The target was a NIPSNAP family containing protein.

Target sequence: MKTIQLRTYTIVDGEFDAFLEWWKEWMPRVRAAAGFGIEFAYAVRESNQFVWAVSIEGDEAAFLELESTYMASEGRAEAFAGVPQRVAVSKVGFVEALA

Starting nanobody, numbered sequentially: QVQLVESGGGLVQAGGSLRLSCAASGRTYSIGDMGWFRQAPGKEREIVGAINGIYGSTYYADSVRGRVTISRDYAQNTVYLQMNSLKPEDTAVYYCAASEISIADVSKLETIVDYWGQGTQVTVSS

Backbone model:
């Protein structure tokens, strides 16, 4: 069983390129080290949005437990250290893959 | 659907401390930001503090700044409000709040709240 969380961000005006540099530098490595897969990541420059999805092999309870571990992890703390808040608005939720 | 249930309220002497808890249940994976509000008799509800769901950054109202701390336990889907150096003017019903959307400026949480708790009474005697 695979659990997939979709993450939809609107980025602070003027921060899009800096956000992408930070995301590319940190998120693939830090998420993988924590046990997450990344299903996709898309930069939607016309609307200043970033849409990506993370996953685990397991159910929703397993996902939430791993997320709690990740939120407390040294790797996440390092990735976010000194980073300005570039995500203006976000929404996350579990999704079902159809393709 | 998310349900929020506050606990930890009660009677405390001025200068004392209290820790409020808010347990979220239901579709808790859809929660973005969380926070605490309070309403004293005859007054408007006001924000006490809030925490951003992505960055963990916090906001505290001037009336409580330096005396309260918000923290969130993602595994237990619980947000806490640690209140110290309590004053009689802190007497109010305290409400937990949550939003599905997360916003960078969490001082604006009230404008996006999707879920409210039932409230827990805090009474600070002099």
């Amino acid at each position: 069983m695979k659990t997939i969380q979709l993450r939809t961000y609107t980025i602070v005006d003027g921060e899009f390129d800096a956000f992408l540099e930070w995301w590319k530098e940190w998120m693939p490595r830090v998420r993988a080290a924590a046990g997450f897969g990344i299903e996709f990541a898309y930069a939607v420059r016309e609307s200043n949005q970033f849409v990506w999805a993370v996953s685990i092999e397991g159910d929703e309870a397993a996902f939430l437990e791993l997320e709690s571990t990740y939120m407390a992890s040294e790797g996440r703390a390092e990735a976010f250290a000194g980073v300005p808040q570039r995500v203006a608005v976000s929404k996350v939720g579990f999704v079902e893959a159809l393709a | 659907q998310v349900q929020l249930v506050e606990s930890g309220g009660g009677l405390v002497q001025a200068g004392g401390s209290l820790r409020l808890s808010c347990a979220a249940s239901g579709r808790t994976y859809s929660i973005g930001d969380m926070g605490w509000f309070r309403q004293a008799p005859g007054k408007e509800r006001e924000i006490v503090g809030a925490i951003n769901g992505i960055y963990g950054s916090t906001y505290y109202a001037d009336s409580v700044r330096g005396r309260v701390t918000i923290s969130r336990d993602y595994a237990q889907n619980t947000v806490y409000l640690q209140m110290n150096s309590l004053k009689p003017e802190d007497t109010a019903v305290y409400y937990c709040a949550a939003s599905e959307i997360s916003i960078a400026d969490v001082s604006k949480l009230e404008t996006i709240v999707d879920y409210w708790g039932q409230g827990t009474q805090v009474t600070v005697s002099s």

The structures and binding effects described here are plausible, but they were computed, not measured.

## Trial 1: S57K

S57K, in the binder's CDR2, weakened the modelled interaction relative to the starting baseline. The serine had hydrogen-bonded to target Q85, whereas lysine only rested against that residue, apparently a poor exchange.

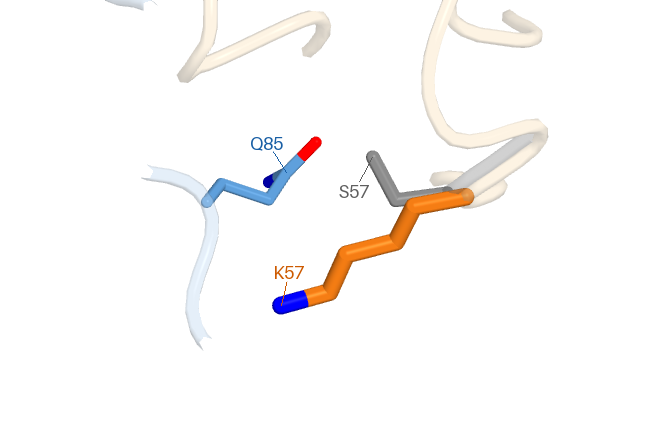
S57K beside target Q85, with the old side chain in gray, the new one in orange and the target in blue. The close-ups each come from a single predicted structure, whose polar contacts are dashed; only those that persist from model to model count as bonds in the text.

## Trial 2: Y55F and A104L

With Y55F in CDR2 and A104L in CDR3, the modelled interaction got weaker. Phenylalanine still touched target F80 and Q85 but lost the packing against V87 and the hydrogen bonds to the R86 and V87 backbone. Leucine kept alanine's backbone bond with target A88 and also reached Q85. Their effects could not be separated here.

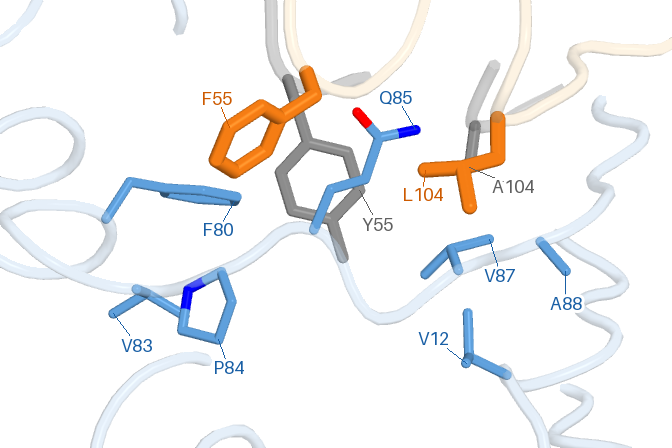
Y55F and A104L near target F80, Q85, V87 and A88.

## Trial 3: Y55F

Y55F alone also weakened the modelled interaction. The ring still lay against target F80, Q85 and V87, but without a hydroxyl it could not hydrogen-bond to the backbone of R86 and V87. Those bonds probably anchored the tyrosine in a way that packing could not replace.

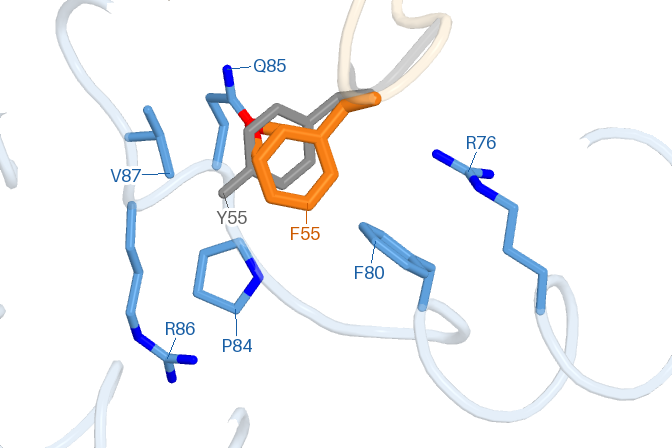
Y55F among target F80, Q85, R86 and V87.

## Trial 4: I54W, I101T and A104S

Combining I54W in CDR2 with I101T and A104S in CDR3 left the modelled interaction about the same, and the baseline stood. Tryptophan met target E67, M71 and V92 instead of Y9, threonine only grazed the target, and serine added contact with Q85. Binder Y55 lost its hydrogen bonds, however, and binder E100 its salt bridge with target K91. Gains and losses may have cancelled.

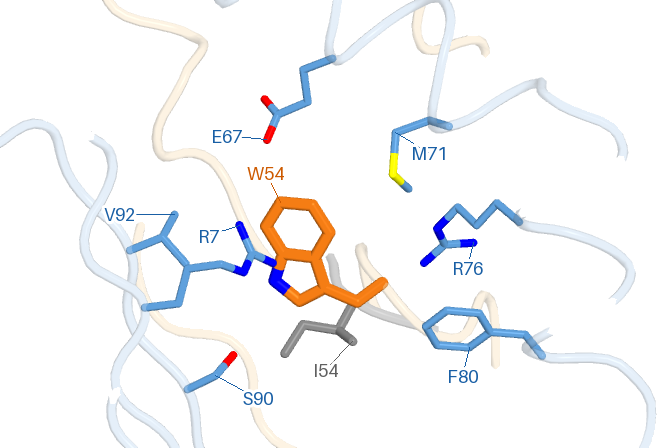
I54W near target E67, M71, R76 and V92.

## Trial 5: I103L

The CDR3 edit I103L made little difference to the modelled interaction and was not kept. Leucine settled against target V89, which isoleucine had only brushed, while binder I54 lost contact with target Y9. These similarly sized hydrophobic residues seemed interchangeable here.

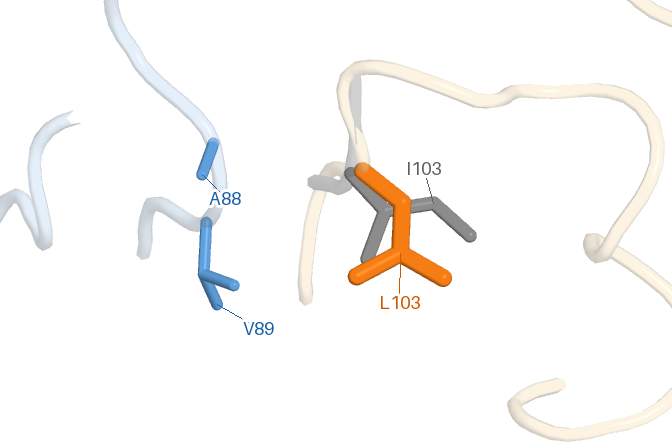
I103L beside target A88 and V89.

## Trial 6: G53S and A104L

Together, G53S in CDR2 and A104L strengthened the modelled interaction, and both entered the baseline. Serine, like glycine, hardly reached target M71. Leucine preserved the backbone bond with target A88 and extended its packing to Q85, although binder S57 lost its bond to Q85 and binder I54 left Y9. Leucine's larger surface may have helped, but so might serine's restriction of loop flexibility.

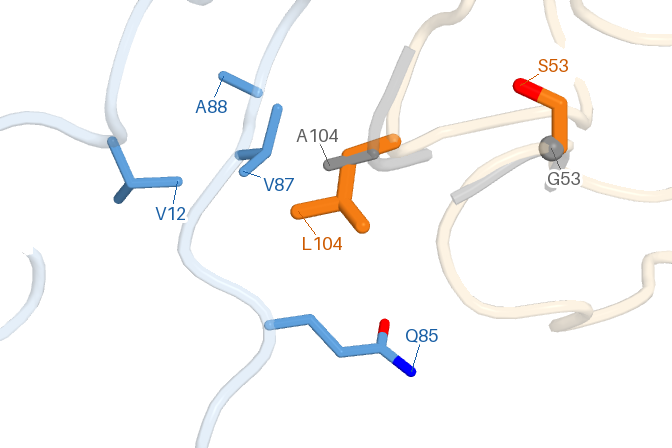
A104L and G53S, with target V12, Q85, V87 and A88.

## Trial 7: Y55K and S57D

The modelled interaction became much weaker with Y55K and S57D. Of the tyrosine's contacts, lysine retained only target Q85, and aspartate found no lasting partner. Losing both the aromatic packing and the hydroxyl's bonds was a likely cause, though the aspartate may have contributed.

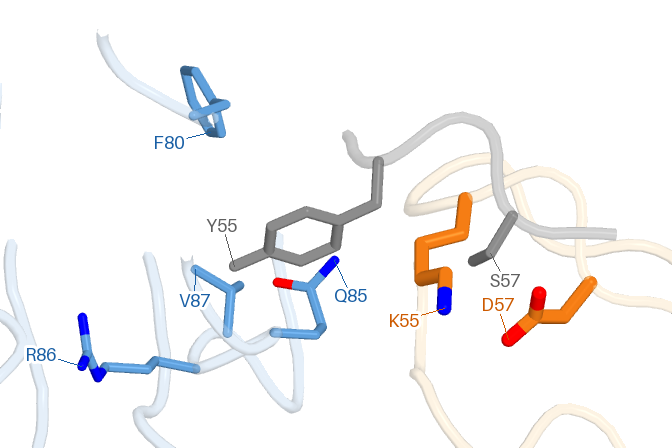
Y55K and S57D near target F80, Q85, R86 and V87.

## Trial 8: E100L and S102Y

Two CDR3 edits, E100L and S102Y, greatly weakened the modelled interaction. Uncharged leucine could not maintain the salt bridge with target K91. Tyrosine kept the backbone pairing with target S90, spread across V87 to S90 and hydrogen-bonded to the V87 backbone. The lost charge pair, the bulk beside the target strand, or both may have outweighed these additions.

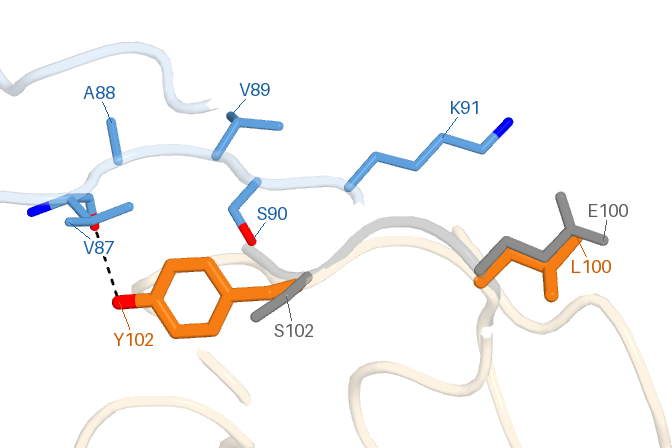
S102Y and E100L along target V87 to K91.

## Trial 9: Y29I, Y55R and L104V

Y29I in CDR1, made with Y55R and L104V, gave a much weaker modelled interaction. Isoleucine lost the aromatic contact with target F94. Arginine stayed against target F80 and Q85 but left V87, bonding to the backbone of V83 and P84 instead. Valine reproduced leucine's contacts, so the other two edits seemed likelier causes.

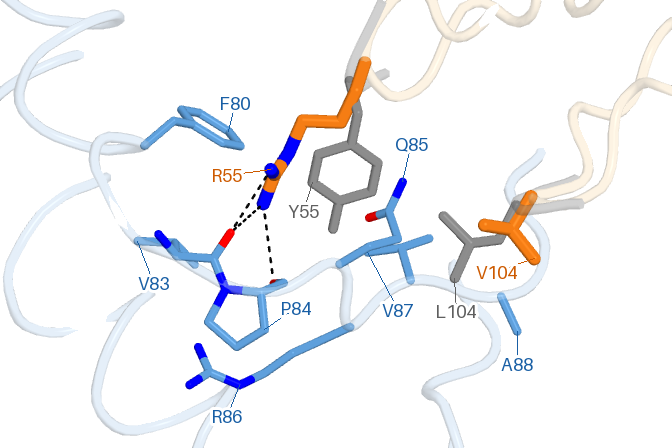
Y55R and L104V near target F80, V83, P84, Q85 and A88.

## Trial 10: Y29L and S102H

After Y29L and S102H, the modelled interaction was far weaker. Leucine gave up target F94 without finding another stable contact. Histidine behaved much like the earlier tyrosine at 102, keeping the backbone pairing with target S90, bonding to the V87 backbone and lying against V87, V89 and S90. Either the missing ring at 29 or the added one at 102 could have been responsible.

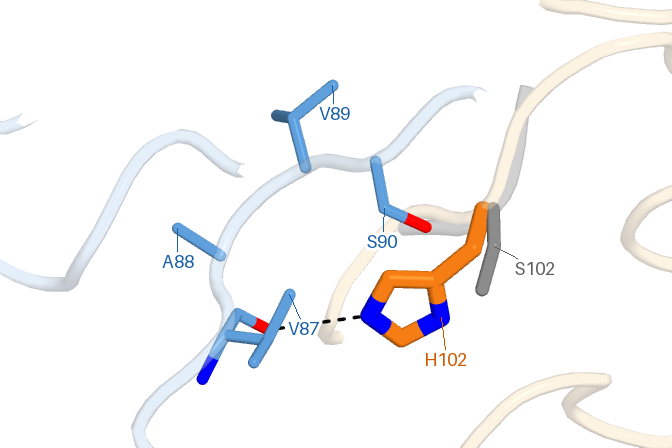
S102H alongside target V87 to S90.

## Trial 11: Y55S, S57Q and S102Y

Y55S, S57Q and S102Y sharply weakened the modelled interaction. The binder could not be placed reliably, so no new contacts could explain the result. Removal of the Y55 ring and its far-reaching hydroxyl was a plausible contributor.

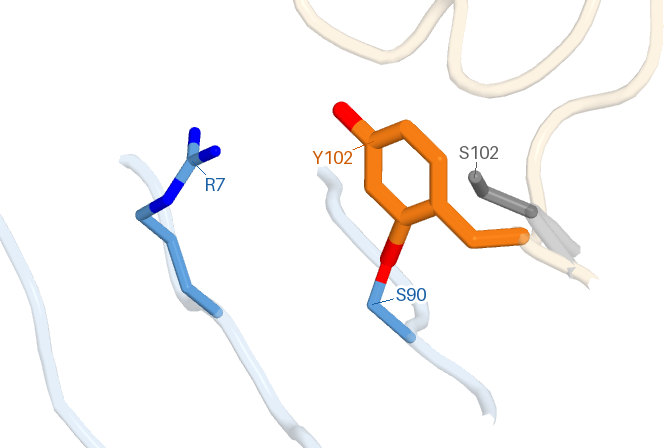
S102Y with target R7 and S90.

## Trial 12: I101E

I101E made the modelled interaction weaker. In the baseline, isoleucine leaned on target K91. Glutamate formed no salt bridge with that lysine and merely skimmed V89 and S90, suggesting that nonpolar contact served this position better than an opposite charge.

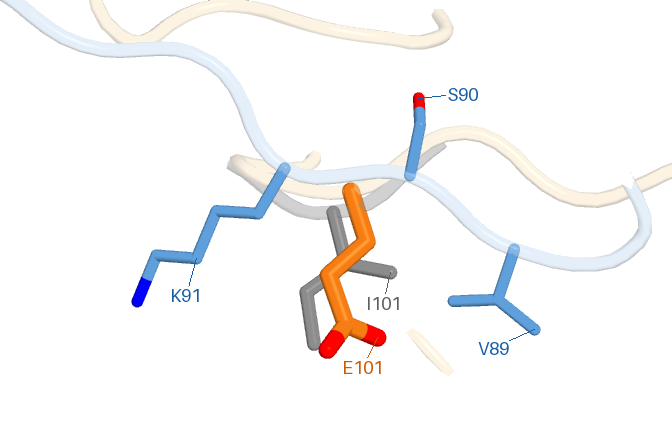
I101E near target V89, S90 and K91.

## Trial 13: I54F

The modelled interaction grew stronger with I54F, which joined the baseline. The backbone hydrogen bond to target R76 survived, while the side chain exchanged contact with S90 for Y9, F80 and V87. A phenyl ring apparently suited this aromatic, hydrophobic patch. The larger tryptophan of trial 4, on a different background, had settled elsewhere.

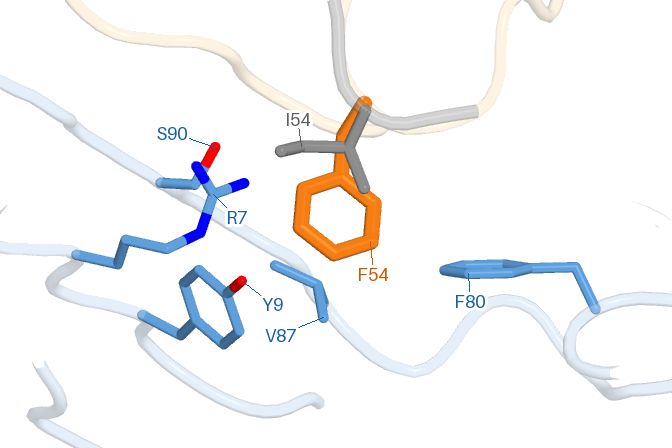
I54F among target Y9, F80, V87 and S90.

## Trial 14: T28I, Y29H and I31D

Three CDR1 edits, T28I, Y29H and I31D, strengthened the modelled interaction and were carried forward. Binder I28 only brushed target L64. Histidine kept tyrosine's contacts with target L64 and F94, added Q5, V92 and G93, and hydrogen-bonded to Q5. Where binder I31 had lacked a steady partner, aspartate touched target V92 and formed a salt bridge with R7, despite the like charge of nearby E67.

Binder R27 also gained a salt bridge with target E60, while binder E100 lost its own with K91. The new polar pairings probably helped, but no edit was tested alone.

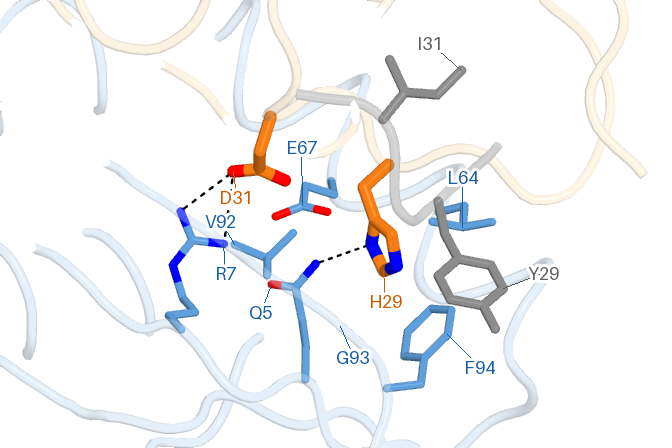
Y29H and I31D near target Q5, R7, L64, E67, V92 and F94.

## Trial 15: I103V

With I103V, the modelled interaction was essentially unchanged, so the baseline kept isoleucine. Both side chains rested on target V89, suggesting that the extra carbon mattered little.

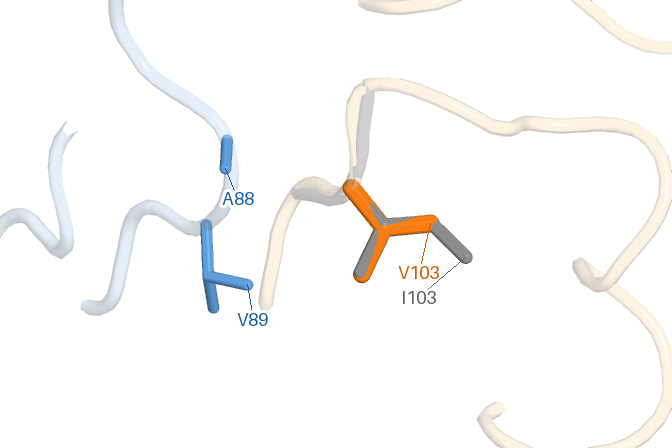
I103V beside target A88 and V89.

## Trial 16: S53N and S102A

Pairing S53N with S102A produced a weaker modelled interaction. Asparagine remained at the fringe of target M71, and alanine preserved the backbone bond with target S90. Elsewhere, binder H29 lost its packing against target Q5, and framework Y74 gained contact with target S68. These small shifts did not clearly explain the outcome.

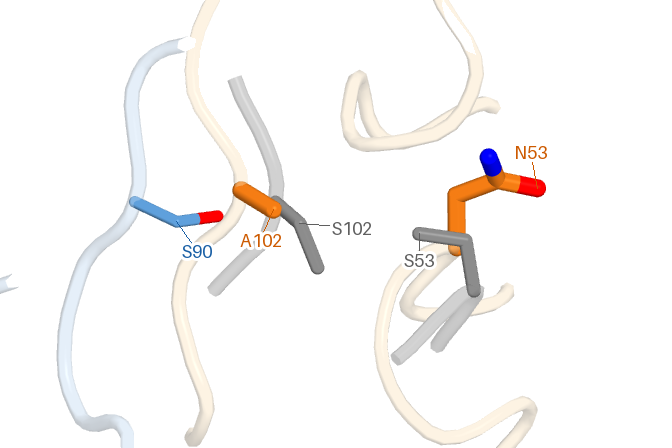
S102A and S53N, with target S90.

## What the predictions favored

The best design came from trial 14 and carried T28I, Y29H, I31D, G53S, I54F and A104L. Its modelled interaction was much stronger than that of the starting nanobody.

Final sequence: QVQLVESGGGLVQAGGSLRLSCAASGRIHSDGDMGWFRQAPGKEREIVGAINSFYGSTYYADSVRGRVTISRDYAQNTVYLQMNSLKPEDTAVYYCAASEISILDVSKLETIVDYWGQGTQVTVSS

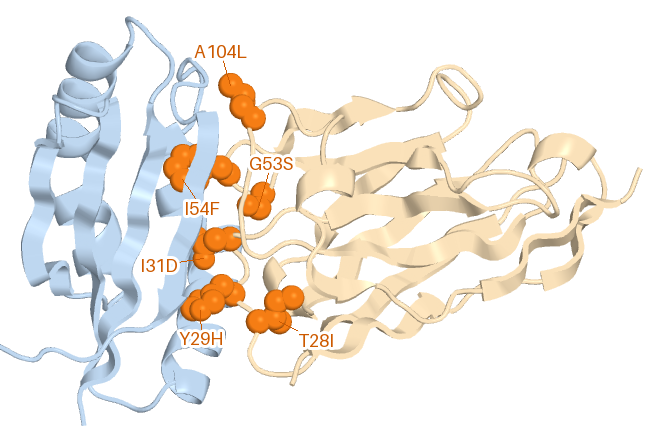
The final complex, with the target in pale blue, the binder in pale orange and the changed side chains as orange spheres.

The predictions most clearly favored two neighboring aromatics in CDR2: phenylalanine at 54 against target Y9, F80 and V87, and tyrosine at 55 with its hydroxyl reaching the target's R86 and V87 backbone. In CDR1 they favored, as part of a group, histidine at 29 near target Q5 and F94 and an acidic residue at 31 facing R7, while binder R27 paired with target E60.

In CDR3, the favored arrangement paired the backbones of binder 102 and 104 with target S90 and A88. It had isoleucine at 101, serine at 102 and leucine at 104, the last adopted together with serine at 53. Position 103 tolerated isoleucine, leucine or valine.

The predictions argued against replacing Y55, or placing lysine at 57 or glutamate at 101. Aliphatic residues at 29 and bulky rings at 102 also fared poorly, though only ever in combination with other edits.